# Interface variants of a minibinder against ThiS

The target was the thiamine biosynthesis protein ThiS from Muribaculaceae.

Target sequence: MNITINGKTYDMPEASTLQDALEAANVKPQGIATALNNHVVTADMRPKTVLTDGDRVVVITAFYGG

Starting binder sequence: SEEQARQFVAISVHFARTTTPQAQVEFREFAGEMVHRLEDLLRENRGNRARAAAIRSALRTVRARTRELGPPTAADLRAVLQ

Predicted structure:
Amino acid sequence: MNITINGKTYDMPEASTLQDALEAANVKPQGIATALNNHVVTADMRPKTVLTDGDRVVVITAFYGG
Amino acid sequence: SEEQARQFVAISVHFARTTTPQAQVEFREFAGEMVHRLEDLLRENRGNRARAAAIRSALRTVRARTRELGPPTAADLRAVLQ
Repeated sequence: MNITINGKTYDMPEASTLQDALEAANVKPQGIATALNNHVVTADMRPKTVLTDGDRVVVITAFYGG
Repeated sequence: SEEQARQFVAISVHFARTTTPQAQVEFREFAGEMVHRLEDLLRENRGNRARAAAIRSALRTVRARTRELGPPTAADLRAVLQ
């Protein structure tokens, strides 16, 4: 299935979680907030949040600059 | 881009309206960055009346929630920095 993270497309196995997608994209888990389809997903919920084809993920860093 | 601006506005409002303890901890950690980015978006979109109005509304919502919840705690900062 295809998902996006900050506008970039990733092809993920079916039933992948948000945590799986972040790991595949080499996104560090510290100092970030994440949203799935404009809904915030807290750090503890990332491994429990199953993705669907066409899902859009936004990663927000805690520190300015990126 | 227009889609990215609309998306970030929606995310900011959702984040400000969260009710779970973990979401409130994360909101306190990231509200400053969200305000900064919303201010940048407002500057970039001053020529689009409808979009600028939506961005201003999101700014008011995030700022009001920030006042309600208070500043980041030491626990919030540890979670961000680990």

All structures and effects on binding were computed rather than measured, and are best read as plausible estimates.

## Helices 1 and 2 along the target's strands and loops

The first candidate, Gln22Ser, scored below the baseline (the best design so far, here the starting binder). Gln22, in binder helix 2, had rested against target Thr42, whereas the serine variant could not be placed with confidence. Serine may have offered too little surface to maintain that contact.

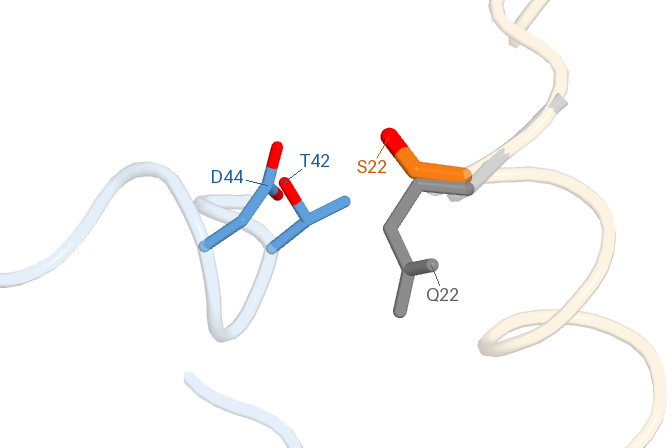
Gln22Ser overlaid on the baseline pose, with the old side chain in gray, the new one in orange, and target Thr42 and Asp44 in blue. Throughout, dashed lines are the polar contacts of just the one model drawn; the description keeps to bonds found in a majority of the models.

With His14Ser, in helix 1, predicted binding was essentially unchanged. The histidine had lain against target His39 and Val40, hydrogen bonding to the former and to the backbone of the latter. Serine only grazed these residues and Asn38, so the contacts did not explain why the edit cost so little.

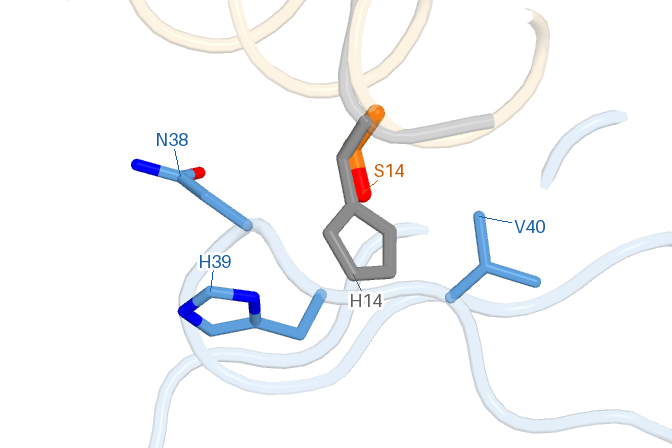
His14Ser beside target Asn38, His39 and Val40.

Gln22Glu together with Gln82Ala was predicted to diminish binding. The first edit put a negative charge where glutamine had met target Thr42, and the second altered the binder's terminal residue, which had no stable target contact. No reliable complex emerged, and the effects of the two edits could not be separated.

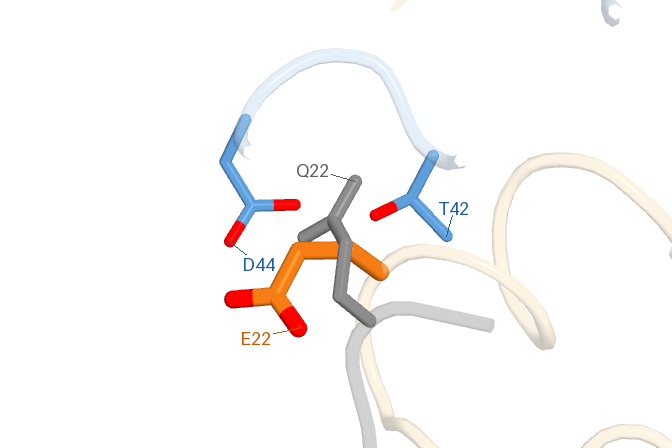
Gln22Glu with target Thr42 and Asp44.

Glu26Ala, in helix 2, was computed to be unfavorable. The glutamate had leaned on target Thr42 and hydrogen bonded to the backbone of Ala43, at the start of a target helix, where exposed amide groups suit a carboxylate. An alanine side chain cannot make this bond, which may explain why the binder's placement became uncertain.

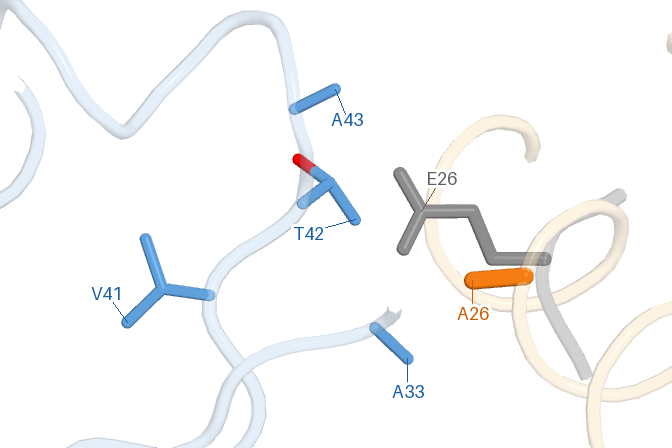
Glu26Ala overlaid on the baseline pose, with target Ala33, Val41, Thr42 and Ala43.

The candidate combining Glu3Asp and Arg37Leu scored below the baseline. Glu3 in helix 1 had formed a salt bridge with target Arg56, while Arg37 in helix 2 had no persistent target partner. Aspartate's shorter reach or the loss of positive charge could have contributed to the poorly defined complex.

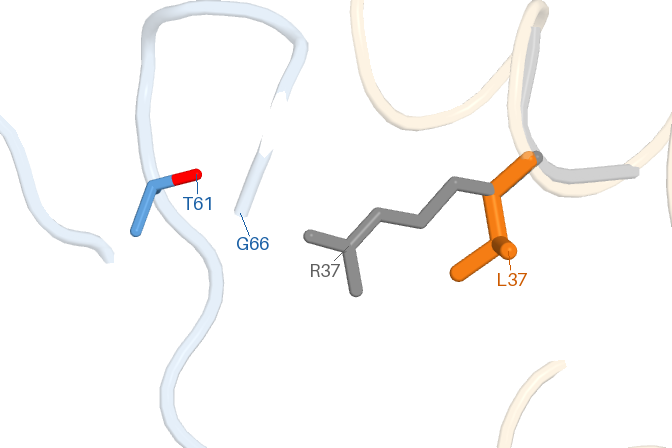
Arg37Leu overlaid on the baseline pose, with target Thr61 and Gly66.

Pairing Gln22Glu with His36Arg reduced predicted binding. Binder His36 had made no steady contact, whereas Gln22 had met target Thr42, and the variant lacked a dependable pose. Since both candidates containing Glu22 lost ground, a carboxylate may be unwelcome there, although that edit was never examined alone.

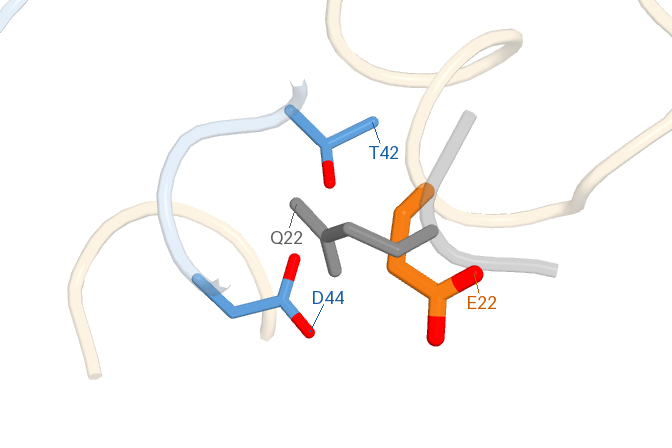
Gln22Glu near target Thr42 and Asp44.

## The surfaces around target Ile60 and Val40

Met34Tyr, in helix 2, was predicted to be damaging. The methionine had not consistently engaged the target, yet with tyrosine the binding arrangement was unresolved. No lost contact accounted for this, though the bulky, rigid ring may have crowded its surroundings.

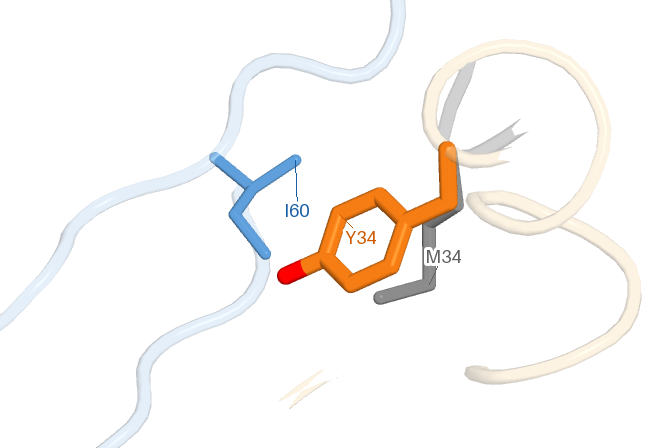
Met34Tyr overlaid on the baseline pose, with target Ile60.

Predicted binding was reduced by Phe30Ser. This helix 2 ring had covered target Gly31, Ile32, Ala33 and Ala62, a patch of mostly small residues that lets an aromatic group lie close. Serine probably left that surface uncovered, and the variant had no convincing placement.

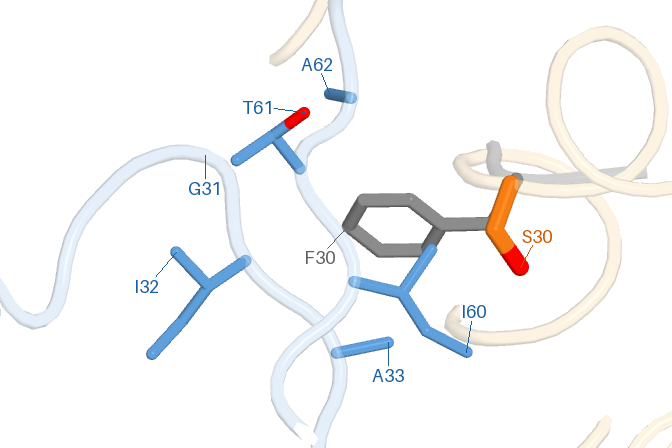
Phe30Ser overlaid on the baseline pose, with target Gly31 to Ala33 and Ile60 to Ala62.

Thr18Met and Glu33Thr, introduced together, were predicted to boost binding greatly, and both entered the baseline. In the binder loop after helix 1, Met18 reached target Val40, where threonine had made no lasting contact. In helix 2, Glu33 had only skimmed target Thr61, Ala62 and Phe63, whereas Thr33 hydrogen bonded to the Phe63 backbone. Binder Phe30 also gained contact with target Ile60. Added nonpolar burial and a well-placed hydroxyl were both plausible contributors, but neither edit was isolated.

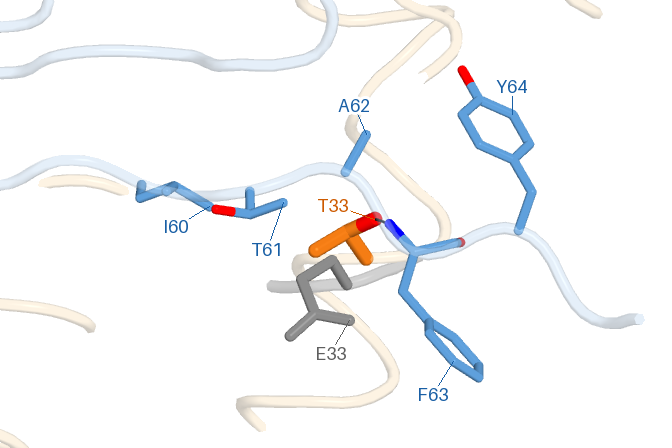
Glu33Thr with target Ile60, Thr61, Ala62, Phe63 and Tyr64.

Met34Leu was computed to be favorable and was carried forward. Leucine lightly brushed target Ile60, while methionine had lacked a regular partner. So slight a contact explained little, but the earlier tyrosine result was consistent with a site that prefers a compact aliphatic side chain.

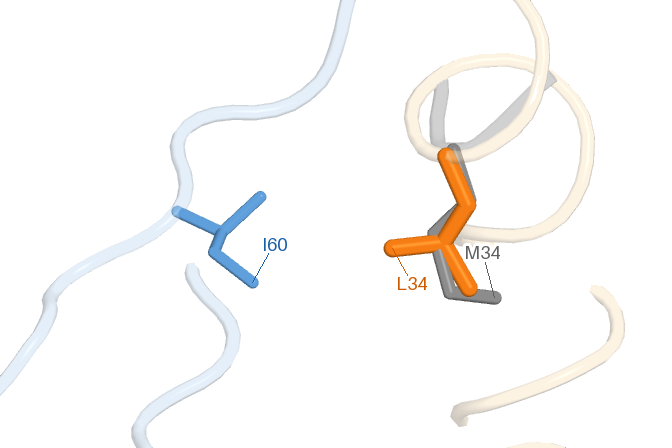
Met34Leu beside target Ile60.

Ala23Met, in helix 2, scored far below the baseline. Methionine turned alanine's marginal contact with target Thr42 into a fuller one, but binder Phe30 lost its contact with target Ile60. The larger side chain may have shifted the helix, gaining local packing at the expense of a more valuable fit elsewhere.

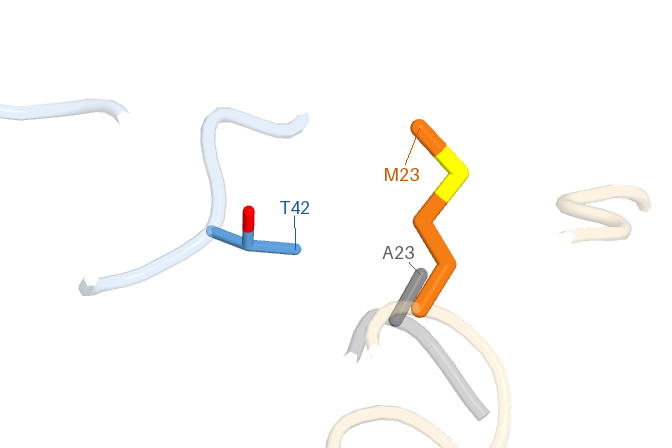
Ala23Met beside target Thr42.

Phe15Ile was predicted to diminish binding sharply. The helix 1 phenylalanine had sat against target Ala33 and Val40, and no trustworthy pose was obtained without it. Isoleucine is also hydrophobic, so the ring's reach and flat shape probably mattered.

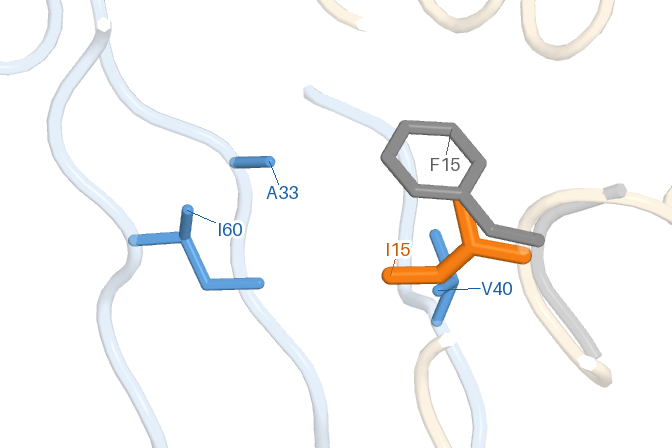
Phe15Ile overlaid on the baseline pose, with target Ala33, Val40 and Ile60.

## The interface rim and target backbone

Glu29Val, in helix 2, was predicted to be advantageous and joined the baseline. Glutamate had made glancing contact with target Gly31. Valine had no consistent contact of its own, but Val80 in binder helix 4 gained a backbone-to-backbone hydrogen bond with that glycine. The benefit was presumably indirect, with removal of the carboxylate letting the two backbones approach.

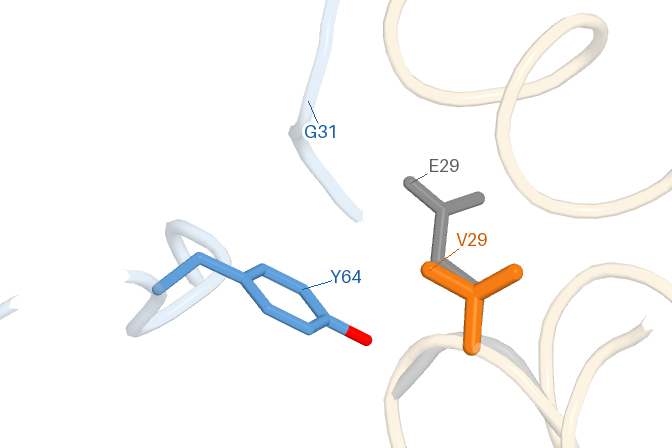
Glu29Val with target Gly31 and Tyr64.

Thr33Ser left predicted binding about the same, and the baseline kept threonine. Serine preserved the hydrogen bond to the backbone of target Phe63 and added one to that of Thr61, while binder Gln7 settled against target Val58. The additions brought no clear benefit, suggesting that the shared hydroxyl was the useful feature.

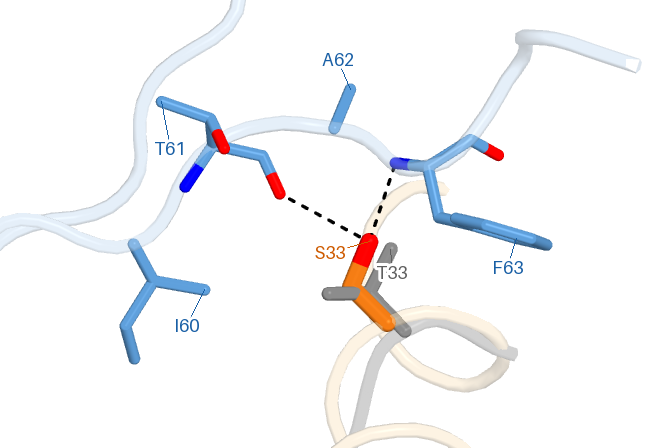
Thr33Ser with target Ile60, Thr61, Ala62 and Phe63.

The candidate carrying Gln22Val and Gln82Phe scored about level with the baseline and was not retained. Valine met target Thr42 and Asp44, as glutamine did in this baseline. Binder residue 82 remained at the fringe of target Gln30, and binder Leu77 gained contact with target Tyr64. Position 22 may need uncharged bulk more than an amide, although the second edit and the changed baseline limited comparison with serine and glutamate.

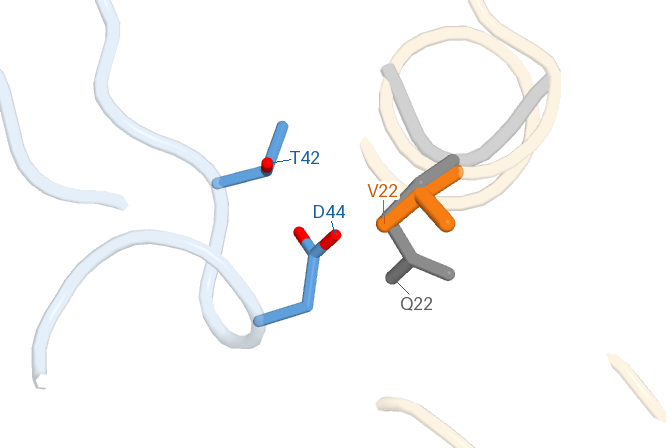
Gln22Val with target Thr42 and Asp44.

Gln7Glu, in helix 1, was predicted to be tolerated without clear gain and was not adopted. Glutamine had only loosely approached target Asn38, Arg56 and Val58, whereas glutamate formed a salt bridge with Arg56 and lay against Val58. The cost of stripping water from the charged groups may have offset their attraction.

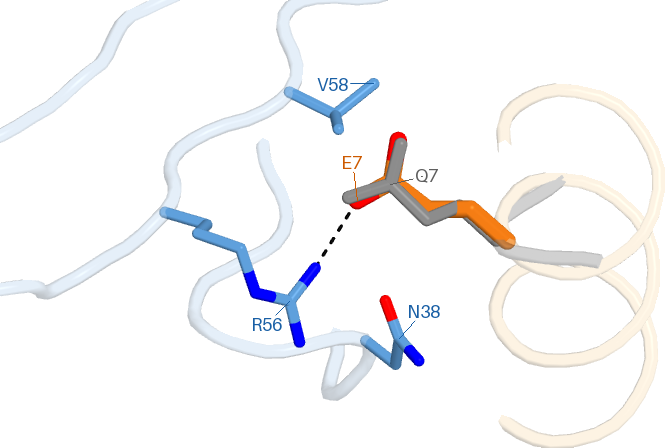
Gln7Glu with target Asn38, Arg56 and Val58.

## The whole interface

The best design in the series carried Thr18Met, Glu29Val, Glu33Thr and Met34Leu. It scored far above the starting binder, and its interface was predicted with confidence.

Final binder sequence: SEEQARQFVAISVHFARMTTPQAQVEFRVFAGTLVHRLEDLLRENRGNRARAAAIRSALRTVRARTRELGPPTAADLRAVLQ

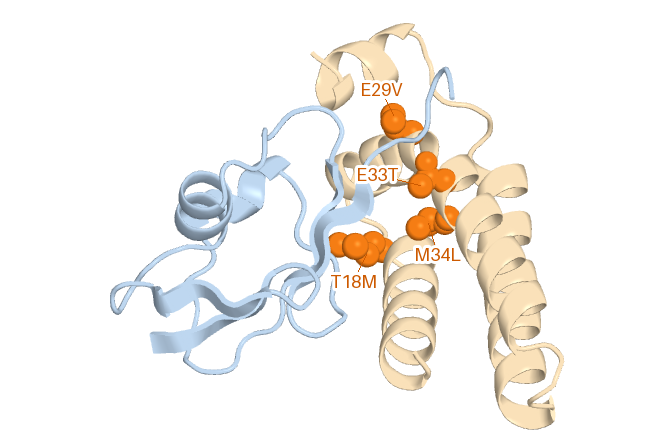
The final complex, with the target in pale blue, the binder in pale orange, and side chains that differ from the start as orange spheres.

The predictions favored an interface built around two binder rings: Phe15 against target Ala33 and Val40, and Phe30 across target Gly31 to Ala33 and Ile60 to Ala62. Binder Met18 extended the nonpolar cover of target Val40. Binder Phe8, Ala10 and Ile11, which were never varied, together contacted target Ala35, Asn38, Val58 and Ile60.

Around this core, the favored designs hydrogen bonded to the target backbone, through binder Glu26 to Ala43, a small hydroxyl side chain at binder position 33 to Phe63, and the binder's Val80 backbone to Gly31. On the binder, the predictions also preferred leucine at 34, valine over glutamate at 29, a small residue at 23, and glutamine or valine at 22. Positions 7 and 14 were indifferent to the edits examined.

The predictions argued against replacing either ring, trimming Glu26 to alanine, adding bulk at 23 or 34, and placing serine or possibly glutamate at 22. Additional contacts alone did not reliably improve predicted binding.